# Shaping a minibinder against a Streptomyces acyl carrier protein

The starting design is a helical minibinder of 71 residues, modelled with its first and third helices against an acyl carrier protein from Streptomyces.

Target sequence: MTDQPLVARLEALLRDHFEIAPEAVRPEATFRELEIDSLAMAEILAILEDEDGISLPPTLPGLGGDTTLADGFRIIAEAAAQPQGETAGAAR

Starting design: SPPARARATREWLVDQATESLKAHGEGKLDEAYDELEATIIRDKGVSPKDASLMIKIVRTHMTHQLAAANQ

In silico complex, binder last:
């Protein structure tokens, strides 16, 4: 199940943390078009785990620069919805 | 500017962690991250709060890169 609050959180990160204009945050835009590289993506994921308490697997297949925002948000939301193999005690 | 400097510092940290992984494997990365955190605070003018977040970001990136390489 896709979690609407997580998508809103991701959009807020792009807008506020990465200072991307709201009109550029479109479902068909790619992360590369928004200049979000693999390190910036790792930053997004680390923030979600550290600040929002979301547990994510070590890899997210299909998440890359050519991924659209729609697909990327869905990939992250689906991964966050699955049972995690590691516990919150490892998150620091 | 501070944003560009922070991005350059994170890229440098990835390079250093990659070299440590090549030389020593994952068992030494915890020590490398501690030393790198201290270095960017002391030598690059990064606040302790920002350094802690930067190290978390780099660890996440390295974990993702290692998992992808094993695919």
């Amino acid at each position: 199940m896709t979690d609407q609050p997580l998508v809103a959180r991701l959009e807020a990160l792009l807008r506020d943390h990465f200072e991307i204009a709201p009109e550029a945050v479109r479902p068909e835009a790619t992360f590369r078009e928004l200049e979000i590289d693999s390190l910036a993506m790792a930053e997004i994921l680390a923030i979600l785990e550290d600040e929002d308490g979301i547990s994510l697997p070590p890899t997210l297949p299909g998440l890359g620069g050519d991924t659209t925002l729609a697909d990327g948000f869905r990939i992250i939301a689906e991964a966050a919805a699955q049972p995690q193999g590691e516990t919150a005690g490892a998150a620091r | 500017s501070p944003p560009a400097r922070a991005r350059a510092t994170r890229e440098w940290l990835v390079d250093q962690a990659t070299e440590s992984l090549k030389a020593h494997g994952e068992g030494k990365l915890d020590e490398a991250y501690d030393e790198l955190e201290a270095t960017i605070i002391r030598d690059k003018g990064v606040s302790p709060k920002d350094a802690s977040l930067m190290i978390k970001i780099v660890r996440t990136h390295m974990t993702h890169q290692l998992a992808a390489a094993n695919q």

Helix 3 supplies most of the interface. Its Lys56, Ile57, Thr60 and His61 lie along the target helix between Ser38 and Asp50, while its Thr63, His64 and Ala67 meet the target loop at Pro58 and Thr59. From helix 1, Arg10 forms a salt bridge with target Glu43, Val14 touches target Leu39, and Glu11 sits near the like-charged target Asp37.

Every structure, gain, loss and tie described here is computed rather than measured.

## H61M

Is there any binding penalty from H61M? Yes, a penalty is predicted relative to the starting design. The binder's His61 rests against target Ser38 and Leu39, whereas the candidate with a flexible methionine there cannot be placed reliably on the target.

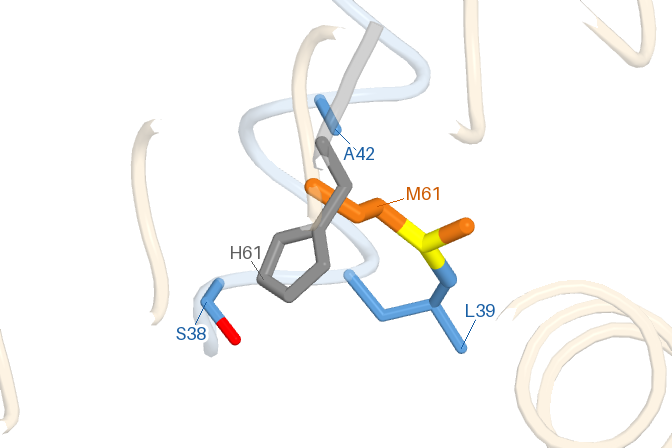
H61M near target Ser38, Leu39 and Ala42, with the old side chain in gray, the new one in orange and target residues in blue. These views use one predicted model apiece and draw its polar contacts as dashes; a bond that most other predictions lack is treated as absent in the text.

## H61L

Does H61L bring any binding benefit? None; it is a predicted liability, again with an uncertain pose. Leucine and methionine both lack histidine's polar ring, which may be a better neighbor for the hydroxyl of target Ser38.

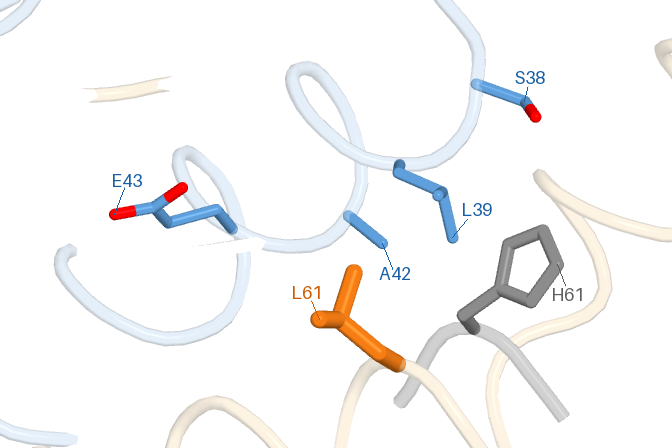
H61L with target Ser38, Leu39, Ala42 and Glu43.

## K56F

Would the K56F candidate bind better or worse than the best design so far? Worse, by prediction. The binder's Lys56 lies against target Asp50, and with phenylalanine no dependable arrangement emerges. Removing a positive charge beside an acidic residue is a plausible cost.

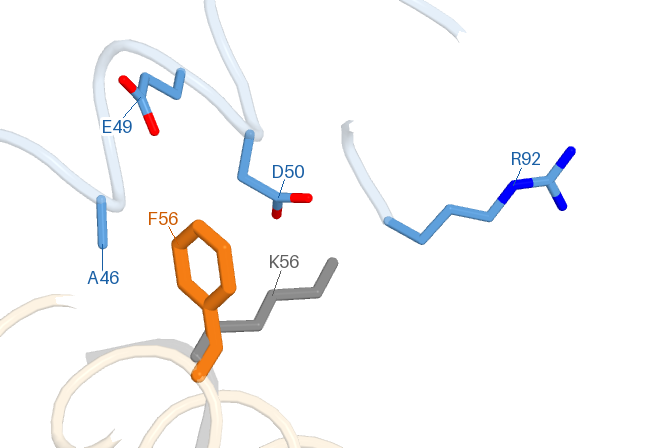
K56F laid onto the earlier pose, with target Ala46, Glu49, Asp50 and Arg92.

## A68G

Is binding increased, decreased or unchanged by A68G? Predicted binding is decreased. The binder's Ala68 has no lasting target contact and the candidate's placement is uncertain, so contacts do not explain this. Glycine may loosen the end of helix 3.

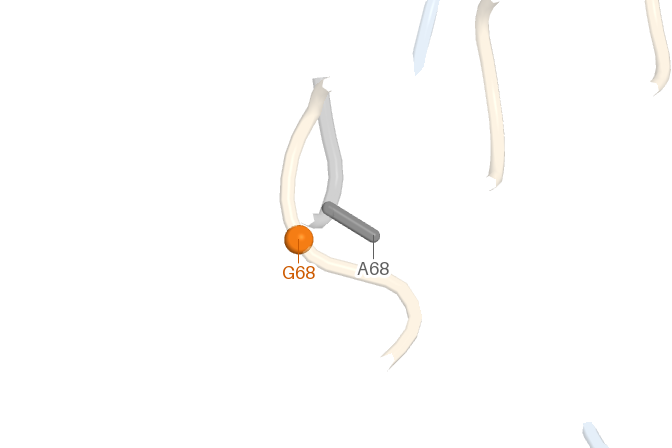
A68G, with no target residue close enough to be drawn.

## K56Y/I57F

Does K56Y/I57F carry a binding penalty? Yes, the computed result is worse, and no trustworthy pose is found. Tyrosine removes the charge beside target Asp50, and phenylalanine may be too bulky where the binder's Ile57 fits against target Ala42, Glu43 and Ala46. The two effects cannot be separated.

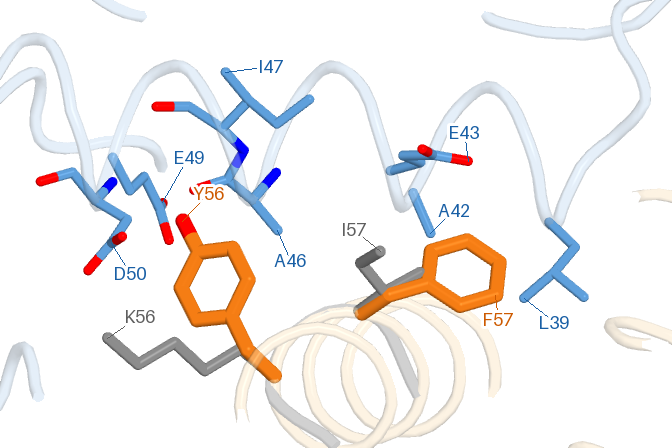
K56Y/I57F laid onto the earlier pose, with target residues including Ala42, Glu43, Ala46 and Asp50.

## K56H/H61E

Is anything gained from K56H/H61E? No, the pair is expected to weaken binding, and the pose is unresolved. Histidine is mostly neutral where lysine offered a charge to target Asp50, and glutamate brings an acid to the spot facing Ser38 and Leu39 on an already acidic target. Either could be responsible.

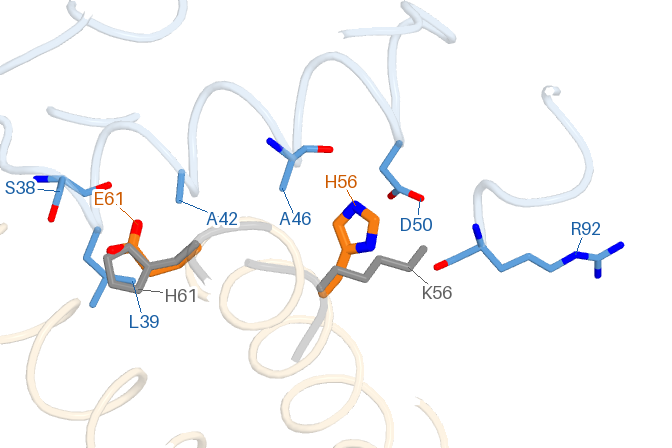
K56H/H61E laid onto the earlier pose, with target residues including Ser38, Leu39 and Asp50.

## I57Y

Would I57Y bind better or worse than the best design so far? It is modelled as worse, with no reliable placement. The binder's Ile57 sits against target Ala42, Glu43 and Ala46, where the helices probably come too close for a large ring. The starting design stays in the lead.

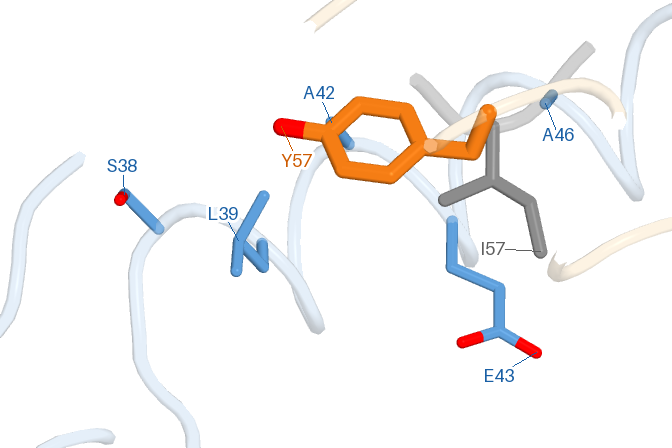
I57Y with target Ser38, Leu39, Ala42, Glu43 and Ala46.

## R10M

Does R10M raise binding, lower it or leave it alone? It raises predicted binding greatly, and the substitution is carried forward. The binder's Arg10 gives up its salt bridge with target Glu43, and Met10 only grazes target Leu39 and Glu43. Meanwhile Arg7, a turn away on binder helix 1, comes to rest against target Leu39.

A nonpolar side chain may suit the surroundings of that leucine, or may let Arg7 settle by removing a neighboring positive charge. These modest contact changes do not fully explain so large a gain.

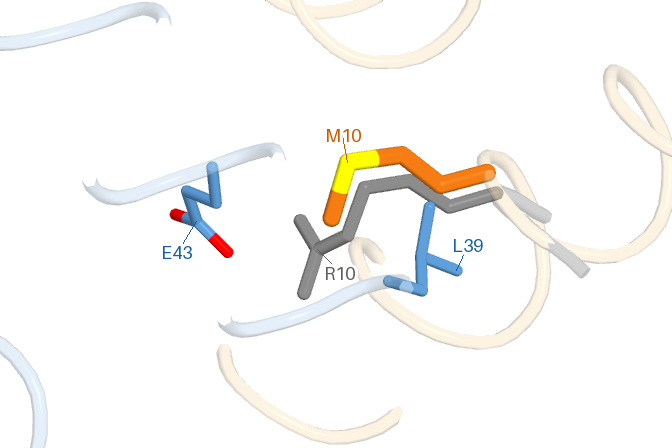
R10M with target Leu39 and Glu43.

## S20H

Is there a binding cost to S20H? Yes, one is predicted against the R10M design. Neither serine nor histidine at this helix 1 position keeps in contact with the target, so the interface offers no explanation.

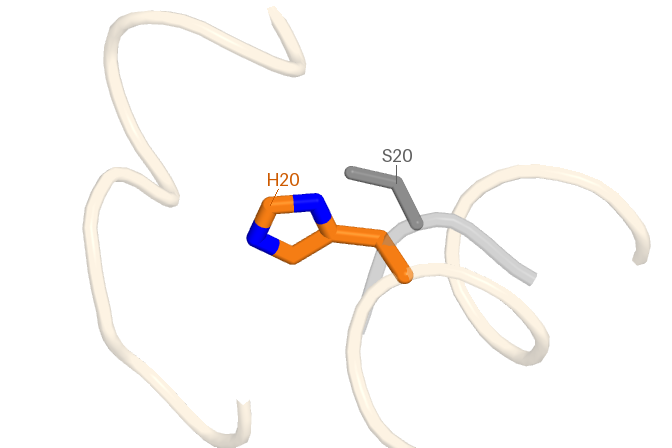
S20H, with no target residue near enough to be shown.

## T60I

Is there any binding benefit from T60I? Yes, a predicted benefit, and it joins R10M in the best design so far. The binder's Thr60 touches only target Ala42, while Ile60 also reaches target Leu45 and Ala46. Isoleucine keeps threonine's branched shape but is larger and nonpolar, which appears to suit this hydrophobic patch. Elsewhere, binder Met10 settles against target Leu39, and binder Lys56 against target Ala46.

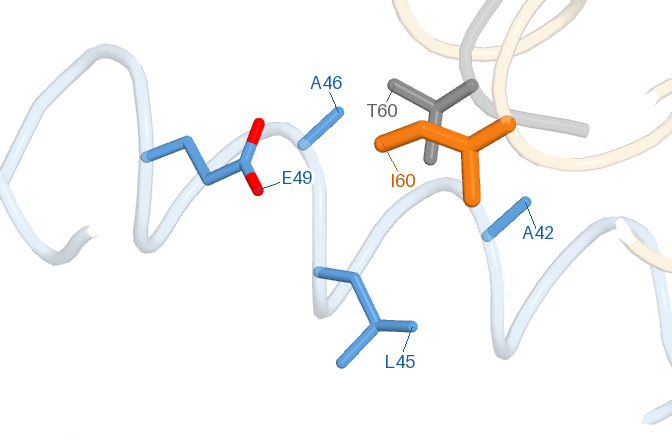
T60I with target Ala42, Leu45, Ala46 and Glu49.

## K49R/I57Y

Would K49R/I57Y bind better or worse than the best design so far? Far worse, by prediction, with no dependable pose. The binder's Lys49 has no regular target partner, whereas its Ile57 contacts target Ala42, Glu43 and Ala46. Tyrosine is the likelier cause, since I57Y alone also loses ground, but K49R is not tested separately.

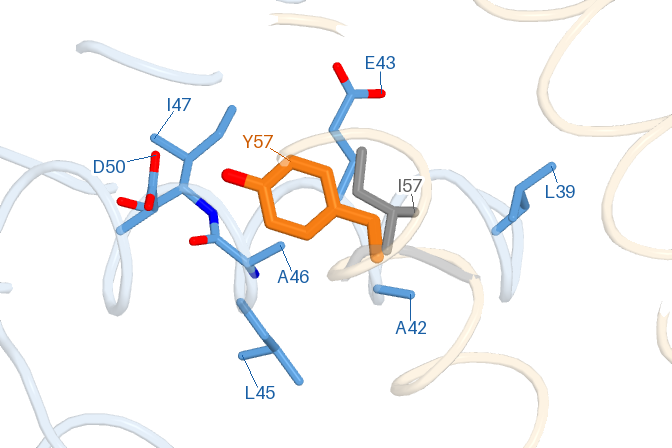
I57Y laid onto the earlier pose, with target residues including Ala42, Glu43 and Ala46.

## E11K

Is binding increased, decreased or unchanged with E11K? Computed binding is decreased. Reversing this charge might seem suited to an acidic target, but in the best design so far Glu11 merely brushes target Leu39, and Lys11 finds no lasting partner. The contacts give no clear reason for the loss.

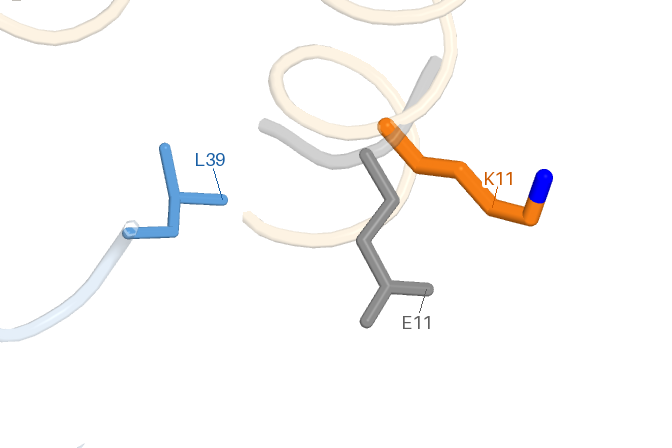
E11K with target Leu39.

## P3R/L53R

Does P3R/L53R come with a binding penalty? None; it is a predicted bonus, and both substitutions are kept. The binder's Pro3 has no stable contact, but Arg3 forms a salt bridge with Glu19 in a target loop. On helix 3, Leu53 touches target Ala46 and Asp50, whereas Arg53 lies along target Ile47 and Asp50 and forms salt bridges with Asp50 and Glu51.

The binder's Lys56 also gains a salt bridge with target Glu49 and closer contact with Asp50, while its Met10 eases away from target Leu39. Better charge pairing probably drives the gain, though neither arginine can be credited alone.

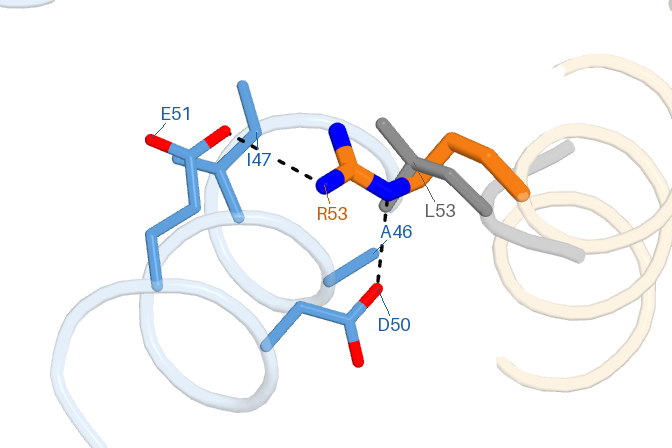
L53R with target Ala46, Ile47, Asp50 and Glu51.

## K56Y

Does K56Y offer any binding benefit? None; it is a large predicted liability. The binder's Lys56 now forms salt bridges with target Glu49 and Asp50. Tyrosine still touches target Ala46 and Glu49 and hydrogen bonds to the latter, but loses both charge pairs. Together with K56F, this suggests that the positive charge matters here.

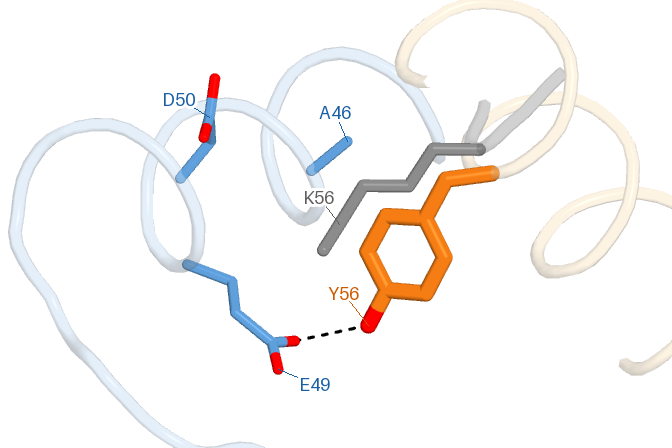
K56Y with target Ala46, Glu49 and Asp50.

## I60L

Would I60L bind better or worse than the best design so far? It is expected to bind worse. The new leucine keeps contact with target Leu45 and Ala46 but loses Ala42. Leucine and isoleucine are the same size, so the position of the branch probably decides the fit.

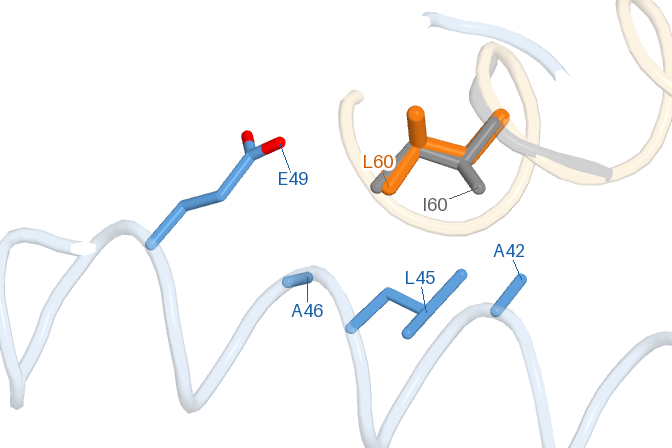
I60L with target Ala42, Leu45, Ala46 and Glu49.

## H64Y

Does H64Y increase binding, decrease it or leave it unchanged? Predicted binding is about unchanged, and histidine stays. Both rings lie against target Thr59 and hydrogen bond to the backbone of target Leu60. Tyrosine also reaches target Leu45, to no evident advantage.

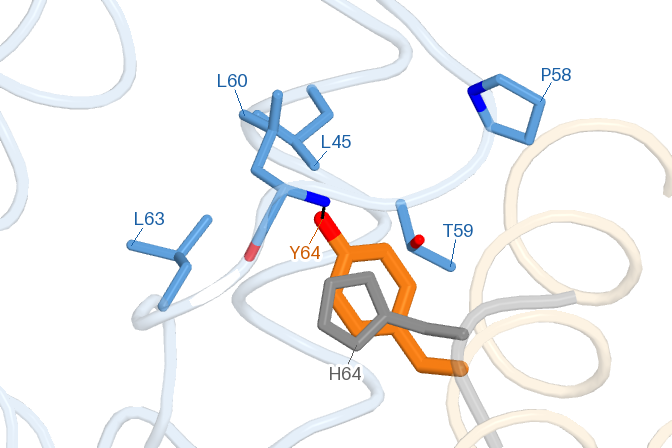
H64Y with target Leu45, Pro58, Thr59, Leu60 and Leu63.

## I60M

Is there any binding penalty from I60M? Yes, a large one is predicted. Like leucine, methionine touches target Leu45 and Ala46 but misses Ala42. The binder's His64 also loses its hydrogen bond to the backbone of target Leu60, which may explain the steeper drop.

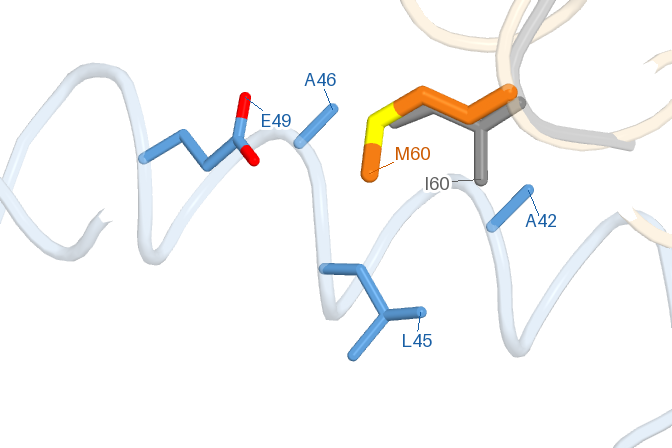
I60M with target Ala42, Leu45, Ala46 and Glu49.

## P3R/R10M/L53R/T60I

The best design overall carries P3R/R10M/L53R/T60I. It is predicted to bind far better than the starting design, and its interface is modelled with confidence.

Final design: SPRARARATMEWLVDQATESLKAHGEGKLDEAYDELEATIIRDKGVSPKDASRMIKIVRIHMTHQLAAANQ

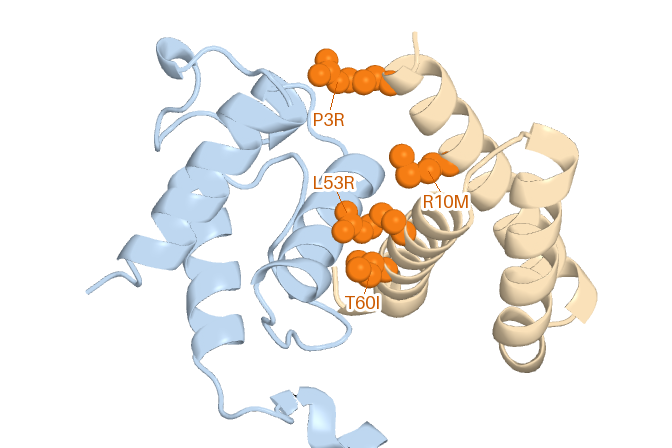
The whole final complex, with the target in pale blue, the binder in pale orange and the side chains that differ from the start as orange spheres.

What does this target want from a binder? The predictions favor a compact nonpolar center, with binder Ile57 against target Ala42 and Glu43, and binder Ile60 spanning target Ala42, Leu45 and Ala46. Around it they favor positive side chains within reach of the target's acids: binder Arg3 with Glu19, Arg7 with Asp37, Arg53 with Asp50 and Glu51, and Lys56 with Glu49 and Asp50. Placement matters, since methionine does far better than arginine at binder position 10, and lysine is a loss at position 11.

Further along helix 3, the favored design has His61 and Gln65 hydrogen bonding to target Ser38, and Thr63 and Ala67 resting on the target loop. At binder position 64, either histidine or tyrosine can bond to that loop's backbone. The predictions argue against aromatic rings at binder positions 56 and 57, leucine or methionine at 60 and 61, and glycine at 68.